User: The target is the Type II toxin-antitoxin system HicA family toxin from Cyanobacteriota, possibly a single domain of it, and the binder is a nanobody. Both are numbered sequentially along the chains shown.
Target sequence: MPRKIRNYKAELIALGFVQRRGKGSHQNWKHPQLQLLITIAFTNGEDTPLYLEKLLKQAIQELETIAAEESEE
Starting binder sequence: QVQLVETGGGLVQPGGSLKLSCAASGSDSIFNAMGWYRQAPGKQRELVATMNINGRIISEDSVKGRFTISRDNAKNTVYLQMNSLKPEDTAVYYCNAVGLLRRLEYYWGQGTQVTVSS

In silico complex, binder last:
């Protein structure tokens, strides 16, 4: 069962994403260490669509790579 | 091993207050996020409130203005001050911590029962 957008956003802040100012109904989320941008156009009570979960999975993989490289030094 | 230990649950009358505490042991690192989830009988576990290392908070709409999350990073401890409690707040409350050292890791406590009833 897909998680709610509220829970998705909770993971974004845990990872260090910051919500940037946007226009209209779109929320832009950016992580200072990453190039990708996550744009959310859903309300907190809606289900998280699969493409957002794939973006989050990509972001986690990138952050884990950065963390692992730092520990090797 | 990281262990999360919740305290502060109990039975309280509607309108009352409780303060939950959760201390993490087995890690010297400050967690990326610490927070609280709850699960009522027959329902899925749901977010109550979480706070990241920078102090950013996300909380469930139904608890805004009534529940306050705080952290003491020196003690690796997260708190939940629960005011104006209602019977619908009755649940097992679980502490959660999120860390990213080499891999993203999620940690959970065993839970503490909160019961709001006359």
């Amino acid at each position: 069962m897909p998680r709610k957008i509220r829970n998705y956003k909770a993971e974004l802040i845990a990872l260090g994403f910051v919500q940037r100012r946007g226009k209209g109904s779109h929320q832009n989320w950016k992580h200072p260490q990453l190039q990708l941008l996550i744009t959310i156009a859903f309300t907190n009570g809606e289900d998280t669509p699969l493409y957002l979960e794939k973006l989050l999975k990509q972001a986690i993989q990138e952050l884990e790579t950065i963390a692992a490289e730092e520990s090797e030094e | 091993q990281v262990q999360l230990v919740e305290t502060g649950g109990g039975l309280v009358q509607p309108g009352g207050s409780l303060k939950l505490s959760c201390a993490a042991s087995g890690s010297d690192s400050i967690f990326n996020a610490m927070g609280w989830y709850r699960q009522a009988p027959g329902k899925q576990r749901e977010l109550v409130a979480t706070m990241n290392i920078n102090g950013r908070i996300i909380s469930e709409d139904s608890v805004k203005g009534r529940f306050t999350i705080s952290r003491d990073n020196a003690k690796n401890t997260v708190y939940l001050q629960m005011n104006s409690l209602k019977p619908e707040d009755t649940a097992v409350y679980y502490c959660n911590a999120v860390g990213l050292l080499r891999r993203l890791e999620y940690y959970w406590g065993q839970g503490t029962q909160v019961t709001v009833s006359s």
Everything said here about structure or binding is computed; none of it has been measured. The first design makes two edits in CDR2, Asn52 to Asp and Ile58 to Trp. Do they improve complementarity at the interface with the target?

Model: No, binding is predicted to worsen by a large margin, so the starting design stays the incumbent. In it, the Asn52 side chain hydrogen-bonds to the backbone of target Ile13 and packs against that residue, while Ile58 packs on target Lys9 and Ile13. The variant's placement is too uncertain to read new contacts. A likely reason is that a negative charge and a much bulkier ring both suit this snug patch poorly, but the pair can't be separated.

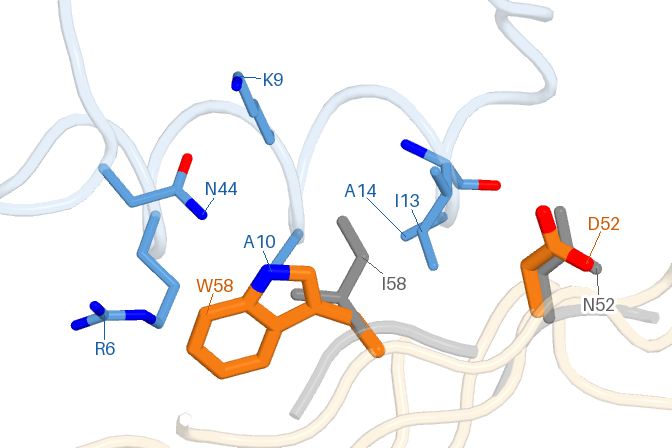
Close-up of Asn52 to Asp and Ile58 to Trp, old side chains gray, new ones orange and target residues blue (Arg6, Lys9, Ala10, Ile13, Ala14 and Asn44), with the variant laid onto the earlier pose. Dashes in these pictures mark polar contacts in a single prediction; a bond that most other predictions lack is treated as absent in the text.

User: Now CDR3, with Leu100 to Val and Arg102 to Tyr together. Classify their effect on interface affinity: enhancing, neutral, or detrimental?

Model: Detrimental, and strongly so, in the prediction; the incumbent is unchanged. Leu100 packs on target Glu64, and Arg102 hydrogen-bonds to target Ser71. The model doesn't settle on a reliable pose for the variant, so the fate of those contacts is unknown. Tyr lacks Arg's positive charge, which may matter beside an acidic residue such as Glu64, though the shorter Val could equally be to blame.

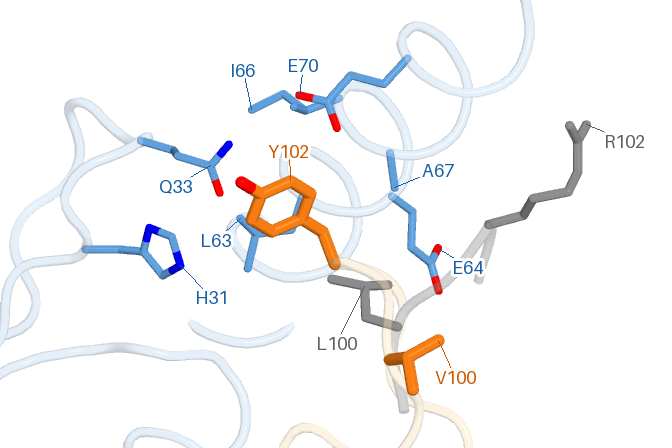
Close-up of Leu100 to Val and Arg102 to Tyr near target residues His31, Gln33, Leu63, Glu64, Ile66, Ala67 and Glu70, with the variant laid onto the earlier pose.

User: The next design makes three conservative edits: Ala33 to Ser in CDR1, Ile58 to Val in CDR2 and Leu104 to Ile in CDR3. Choose one label for the set: beneficial, detrimental, or neutral.

Model: Detrimental, by prediction, though the drop is less severe than in the first two designs. The incumbent holds. Ala33 packs on target Ala14, Ile58 on Lys9 and Ile13, and Leu104 on Leu15 and Ile60, with a hydrogen bond from the Leu104 backbone to Glu64. The new pose is not dependable. Small changes in polarity and shape may add up in such close packing, but no single edit can be blamed.

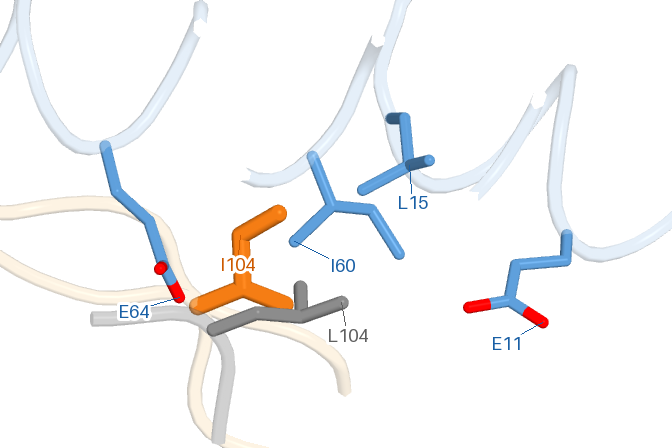
Close-up of Leu104 to Ile near target residues Glu11, Leu15, Ile60 and Glu64.

User: We are deciding which designs to keep. Should the variant with Leu101 to Val, Arg103 to Tyr and Tyr106 to Met, all in CDR3, bind the target worse than the incumbent?

Model: Yes, much worse, according to the prediction, so it is dropped. Tyr106 is the main contact of the three, hydrogen-bonding to target Glu11. Leu101 only grazes Ala67, and Arg103 only grazes Glu64. The variant yields no trustworthy pose. Met has no hydroxyl with which to replace Tyr106's hydrogen bond, which probably hurts, although the other edits may contribute.

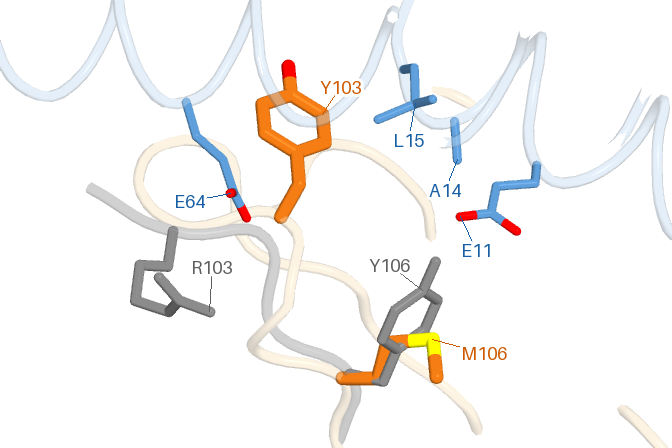
Close-up of Arg103 to Tyr and Tyr106 to Met near target residues Glu11, Ala14, Leu15 and Glu64, with the variant laid onto the earlier pose.

User: If Arg103 to Asn and Leu104 to Val were made together in CDR3, would you call the result a stronger or weaker binder?

Model: Weaker, the prediction says, by a plain margin; neither edit is kept. Yet the contacts look healthy. Asn103 now packs on target Glu64, which Arg103 merely brushed. Val104 still packs on Leu15 and Ile60, adds packing on Glu64, and keeps the backbone hydrogen bond to Glu64. The contact list therefore doesn't explain the loss. Val's smaller side chain may fill the space less fully, but that is only a guess.

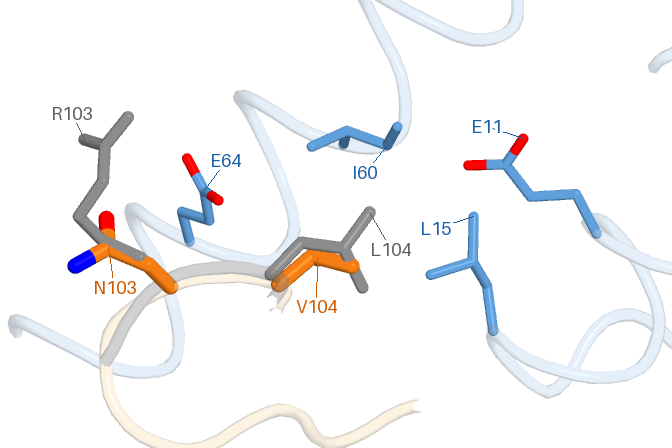
Close-up of Arg103 to Asn and Leu104 to Val near target residues Glu11, Leu15, Ile60 and Glu64.

User: Ile58 to Glu in CDR2 comes with Gly99 to Asp in CDR3. Where does this variant land relative to the incumbent?

Model: Far below it, in the prediction, and the incumbent remains. Ile58 packs on target Lys9 and Ile13, whereas Gly99 has no steady contact with the target. The variant's pose is too unsure to interpret. Glu might be expected to attract Lys9, but it also puts a charge beside greasy Ile13, which may cost more. The added Asp99 leaves the cause open.

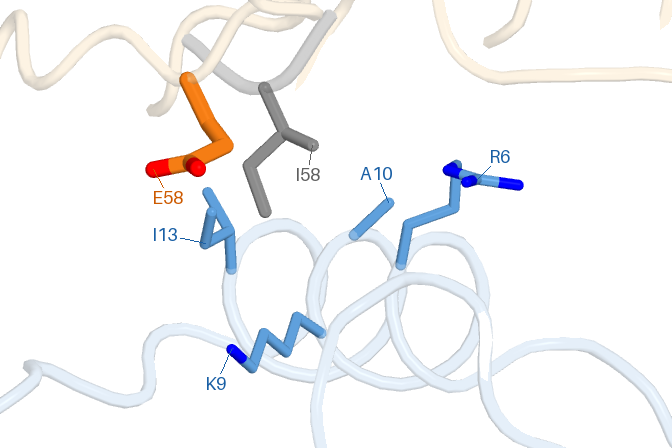
Close-up of Ile58 to Glu near target residues Arg6, Lys9, Ala10 and Ile13.

User: A single edit follows in CDR1: Asn32 to Leu. Does it improve complementarity at the interface with the target?

Model: No, binding is predicted to worsen greatly, and Asn32 stays. Because this edit is alone, the loss belongs to it. Asn32 makes only light contact with target Ala14, so its contacts give little warning of such a drop, and the variant has no confident placement to compare. Swapping a polar side chain for a greasy one is probably unfavorable here.

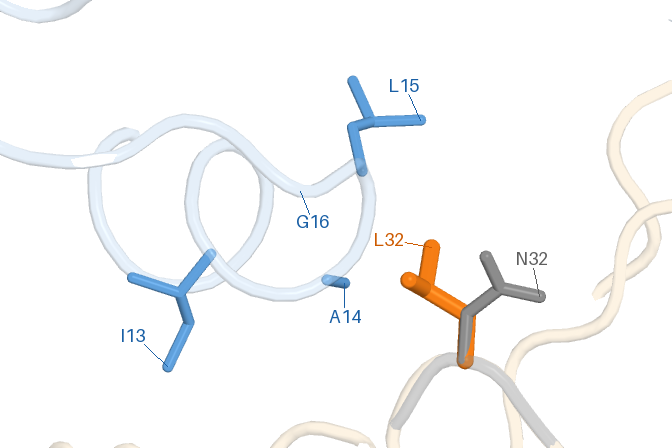
Close-up of Asn32 to Leu near target residues Ile13, Ala14, Leu15 and Gly16, with the variant laid onto the earlier pose.

User: Another single edit, Arg56 to Ile in CDR2. Classify its effect on interface affinity: enhancing, neutral, or detrimental?

Model: Enhancing, as predicted, so Ile56 is carried forward in a new incumbent. Arg56 packs on target Val18; Ile56 gives that up and lightly touches Ile13. Elsewhere, the side chain of Asn32 gains a hydrogen bond to the backbone of target Ala14. Removing a charged side chain from beside greasy Val18 may help, and the gain can be credited to this one edit.

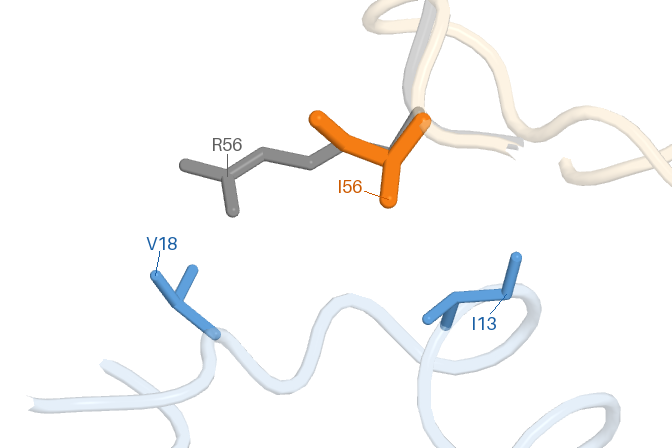
Close-up of Arg56 to Ile near target residues Ile13 and Val18.

User: On top of Ile56, CDR3 now takes Leu104 to Tyr and Tyr106 to His. Choose one label: beneficial, detrimental, or neutral.

Model: Beneficial, the prediction indicates, and both edits join the incumbent. Leu104 packs on target Leu15 and Ile60. Tyr104 keeps that packing, extends it to Glu11 and Ala14, and adds a side-chain hydrogen bond to Glu11; the backbone hydrogen bond to Glu64 also survives. His106 retains the hydrogen bond to Glu11 that Tyr106 made, but not its packing there. Tyr104's mix of aromatic ring and hydroxyl plausibly suits this greasy surface with an acid at its edge, though the two edits are not tested apart.

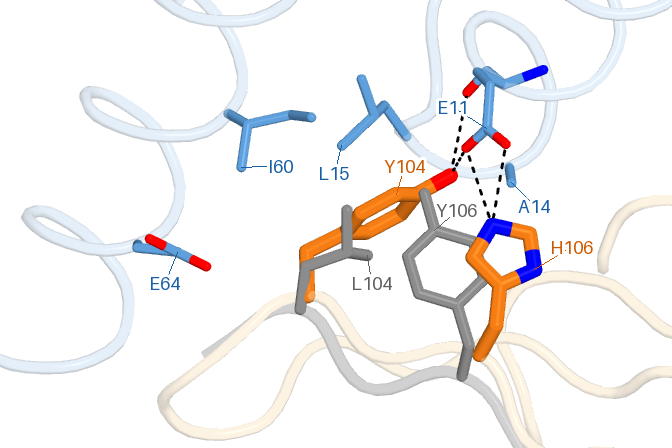
Close-up of Leu104 to Tyr and Tyr106 to His near target residues Glu11, Ala14, Leu15, Ile60 and Glu64.

User: Should a variant with Ile58 to Met in CDR2, plus Leu101 to Val and Tyr104 to Leu in CDR3, bind worse than this incumbent?

Model: Yes, far worse in the prediction, so Tyr104 and its partners stay. Met58 keeps Ile58's contacts and adds target Arg6, and Val101 grazes Ala67 just as Leu101 does. Leu104, however, loses both hydrogen bonds, to Glu11 and Glu64, and the packing on Ala14. Binder Asp61 also loses its salt bridge with target Arg6, and Leu100 its packing on Leu63. The missing polar contacts are a plausible cause, but the edits remain entangled.

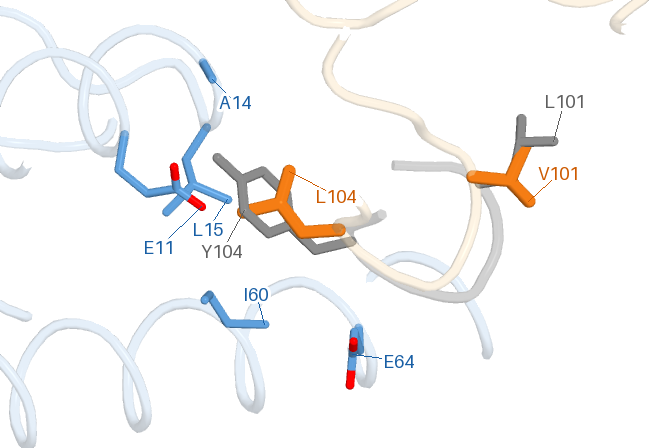
Close-up of Leu101 to Val and Tyr104 to Leu near target residues Glu11, Ala14, Leu15, Ile60 and Glu64.

User: If Leu101 to Trp and Arg103 to Tyr were made in CDR3, would the binder be stronger or weaker?

Model: Weaker, and by a lot, on the model's reckoning; the incumbent stands. Trp101 does pack on target Ala67, where Leu101 only skims it, while Tyr103 loses Arg103's faint touch on Glu64. Meanwhile Leu100 gives up its packing on Leu63 and Glu64, and Tyr104 its packing on Ala14. The large Trp ring may win its own contact by displacing better ones, though Tyr103 could share the blame.

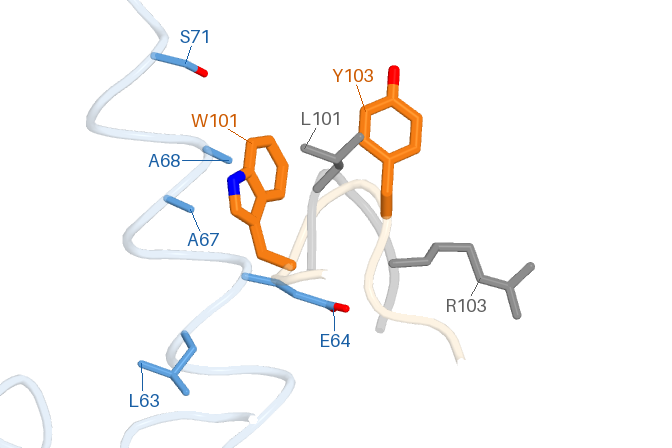
Close-up of Leu101 to Trp and Arg103 to Tyr near target residues Leu63, Glu64, Ala67, Ala68 and Ser71, with the old binder laid onto the new pose.

User: Asn52 to Trp in CDR2 is paired with Arg102 to Met in CDR3. Where does that land relative to the incumbent?

Model: Well below it, by prediction, so neither edit is adopted. Asn52 still hydrogen-bonds through its side chain to the backbone of target Ile13. Arg102 now only lightly touches Glu64, Ala68 and Ser71. No reliable pose emerges for the variant. Trp is far bulkier than Asn and lacks its amide, a likely problem at position 52, but Met102 is not ruled out.

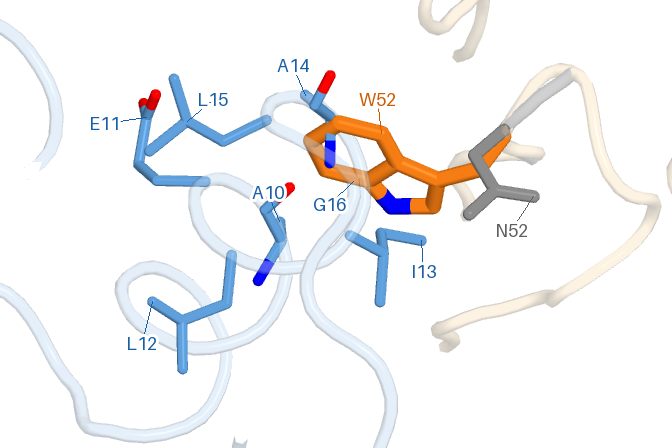
Close-up of Asn52 to Trp near target residues Ala10, Glu11, Leu12, Ile13, Ala14, Leu15 and Gly16, with the variant laid onto the earlier pose.

User: Do Val98 to Tyr and Tyr104 to Lys, both in CDR3, improve complementarity at the interface?

Model: No, binding is expected to worsen sharply, and the incumbent is kept. Val98 packs on target Ala14, and Tyr104 combines broad packing with hydrogen bonds to Glu11 and Glu64. The variant's contacts can't be read with confidence. Lys could in principle attract Glu11, but it has no aromatic ring to cover the greasy residues nearby. The larger Tyr98 may also fit badly.

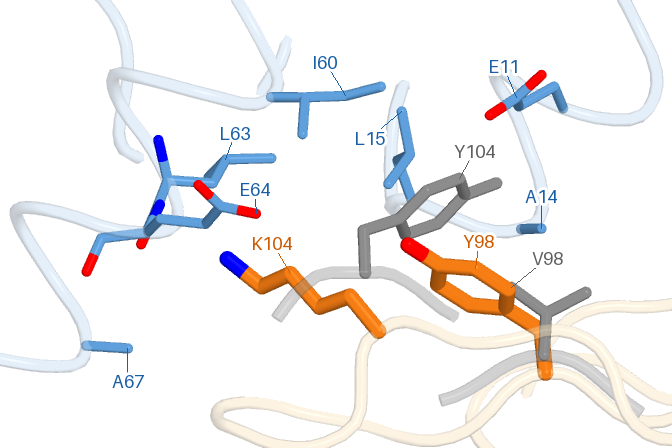
Close-up of Val98 to Tyr and Tyr104 to Lys near target residues Glu11, Ala14, Leu15, Ile60, Leu63, Glu64 and Ala67.

User: Classify Ile58 to Leu in CDR2 with Tyr104 to Leu in CDR3: enhancing, neutral, or detrimental?

Model: Detrimental, with a large predicted loss, so both original residues stay. Leu58 keeps the packing on target Lys9 and Ile13 and adds Ala10. Leu104 again loses both hydrogen bonds and the contact with Ala14. The Asp61 salt bridge with target Arg6 disappears too, as does Leu100's packing on Leu63 and Glu64. Extra greasy contact at 58 evidently doesn't make up for these losses in the model, though position 104 is still not tested alone.

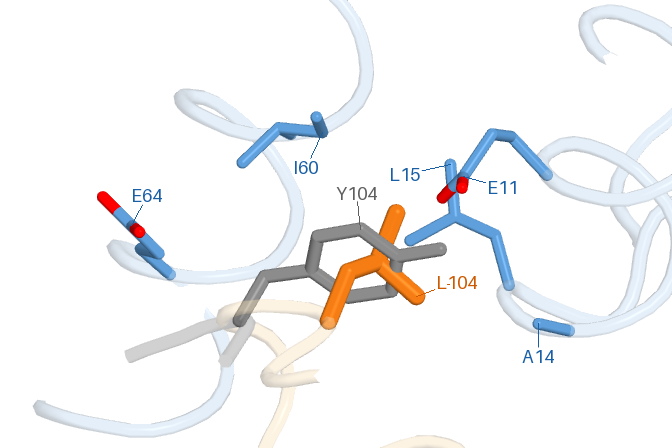
Close-up of Tyr104 to Leu near target residues Glu11, Ala14, Leu15, Ile60 and Glu64.

User: Choose a label for Arg102 to Lys with Tyr104 to Trp in CDR3: beneficial, detrimental, or neutral.

Model: Detrimental, again by a wide predicted margin; the incumbent is unchanged. Lys102 packs on target Ala67. Trp104 packs on Leu15, Leu63 and Glu64, but loses Tyr104's hydrogen bonds and its contacts with Glu11, Ala14 and Ile60. Leu100 loses its packing on Leu63 and Glu64. Trp keeps an aromatic ring but has no hydroxyl, so a ring alone is probably not enough.

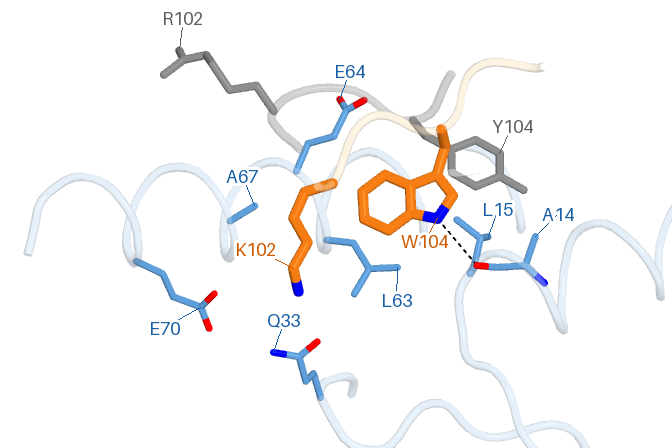
Close-up of Arg102 to Lys and Tyr104 to Trp near target residues Ala14, Leu15, Gln33, Leu63, Glu64, Ala67 and Glu70.

User: Should the variant with Ala33 to Pro in CDR1, Ile56 to His in CDR2 and Arg102 to Gln in CDR3 bind worse than the incumbent?

Model: Yes, much worse, the prediction suggests, so all three are left out. Ala33 packs on target Ala14, Ile56 lightly touches Ile13, and Arg102 grazes Glu64, Ala68 and Ser71. The variant's pose is not reliable enough to show what changes. Pro is bulkier and more rigid than Ala, which may disturb CDR1, but the contacts can't assign the loss.

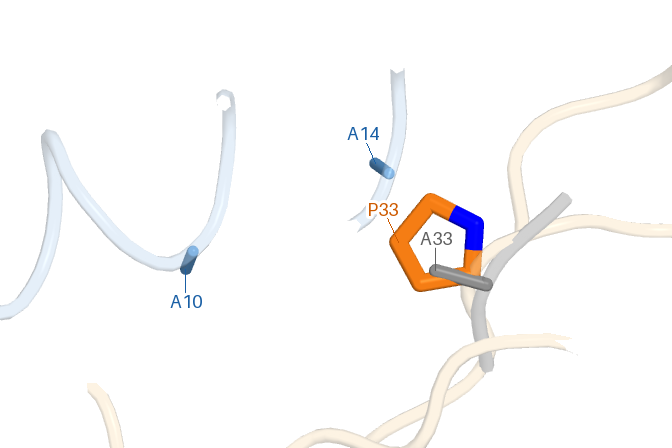
Close-up of Ala33 to Pro near target residues Ala10 and Ala14, with the variant laid onto the earlier pose.

User: If Asp28 to Thr in CDR1 were combined with Gly99 to Leu and Leu101 to Val in CDR3, would the binder be stronger or weaker?

Model: Stronger, in the prediction, and all three edits enter the incumbent. The contacts don't say why. Positions 28 and 99 have no steady contact with the target before or after, and Val101 brushes target Ala67 just as Leu101 did. Any benefit may be indirect, and it can't be assigned to one edit.

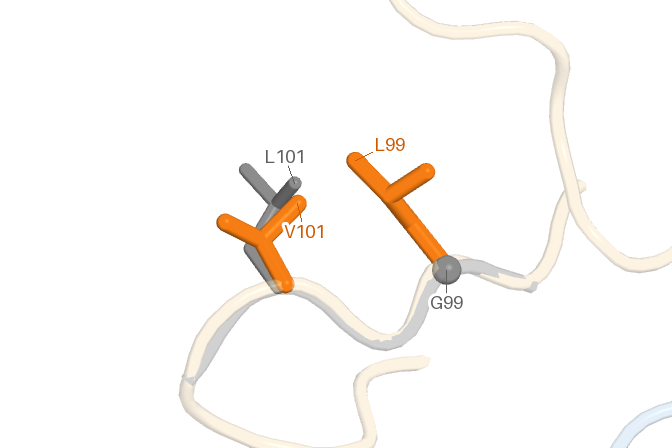
Close-up of Gly99 to Leu and Leu101 to Val, with no target residue near enough to be drawn.

User: Where does the variant with Ile57 to Tyr and Ser59 to Asp in CDR2, plus Tyr104 to Arg in CDR3, land relative to this incumbent?

Model: Far below it, as modelled, so none is kept. Tyr57 and Asp59 touch target Ile13 and Arg6 as lightly as the old residues did, and Ile58 gains packing on Ala10. Arg104 forms a salt bridge with Glu11 and keeps the backbone hydrogen bond to Glu64, but loses packing on Ala14 and Leu15. Charge pairing probably doesn't replace Tyr104's greasy coverage, though the CDR2 edits may matter too.

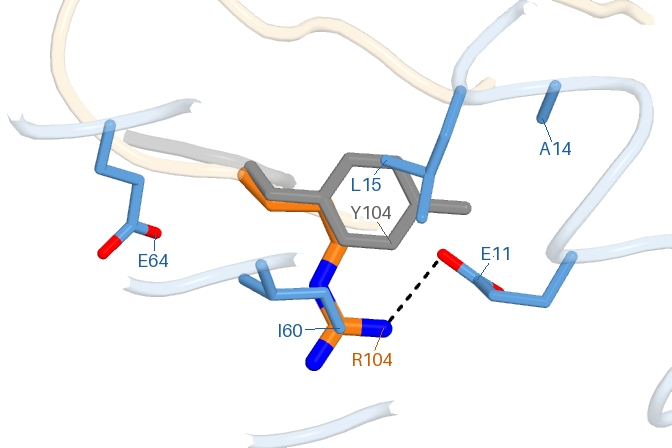
Close-up of Tyr104 to Arg near target residues Glu11, Ala14, Leu15, Ile60 and Glu64.

User: Which design is best overall, and what does this target want from a binder?

Model: The best is the incumbent carrying Asp28 to Thr, Arg56 to Ile, Gly99 to Leu, Leu101 to Val, Leu104 to Tyr and Tyr106 to His. It is predicted to bind far better than the start.
Final binder sequence: QVQLVETGGGLVQPGGSLKLSCAASGSTSIFNAMGWYRQAPGKQRELVATMNINGIIISEDSVKGRFTISRDNAKNTVYLQMNSLKPEDTAVYYCNAVLLVRRYEHYWGQGTQVTVSS

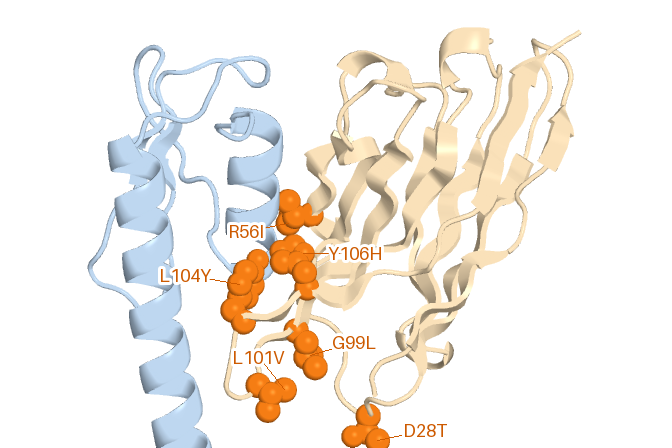
The whole final complex, target pale blue and binder pale orange, with side chains that differ from the start shown as orange spheres.

The predictions favor a binder that covers the target's greasy helical surface while meeting its charged edges. At 104, they favor Tyr, which packs on target Glu11, Ala14, Leu15 and Ile60 and hydrogen-bonds to Glu11. Leu, Trp, Lys and Arg all appear there in losing designs, always alongside other edits. His106 adds a second hydrogen bond to Glu11.

In CDR2, keep Asn52 for the backbone of target Ile13, and a mid-sized greasy Ile58 for Lys9 and Ile13; every replacement tried at either position sits in a losing combination. Small Ala33 and Val98 suit target Ala14, Leu100 packs on Leu63 and Glu64, and Asp61 pairs with Arg6.

Only two lessons come from single edits: keep polar Asn32 rather than Leu, and prefer Ile56 to Arg. Otherwise, avoid bulk or charge in the close packing around Ile13 and Ala14, and don't trade Tyr104's combined contacts for grease or charge alone. The gain from Thr28, Leu99 and Val101 is best treated as a package whose cause is unknown.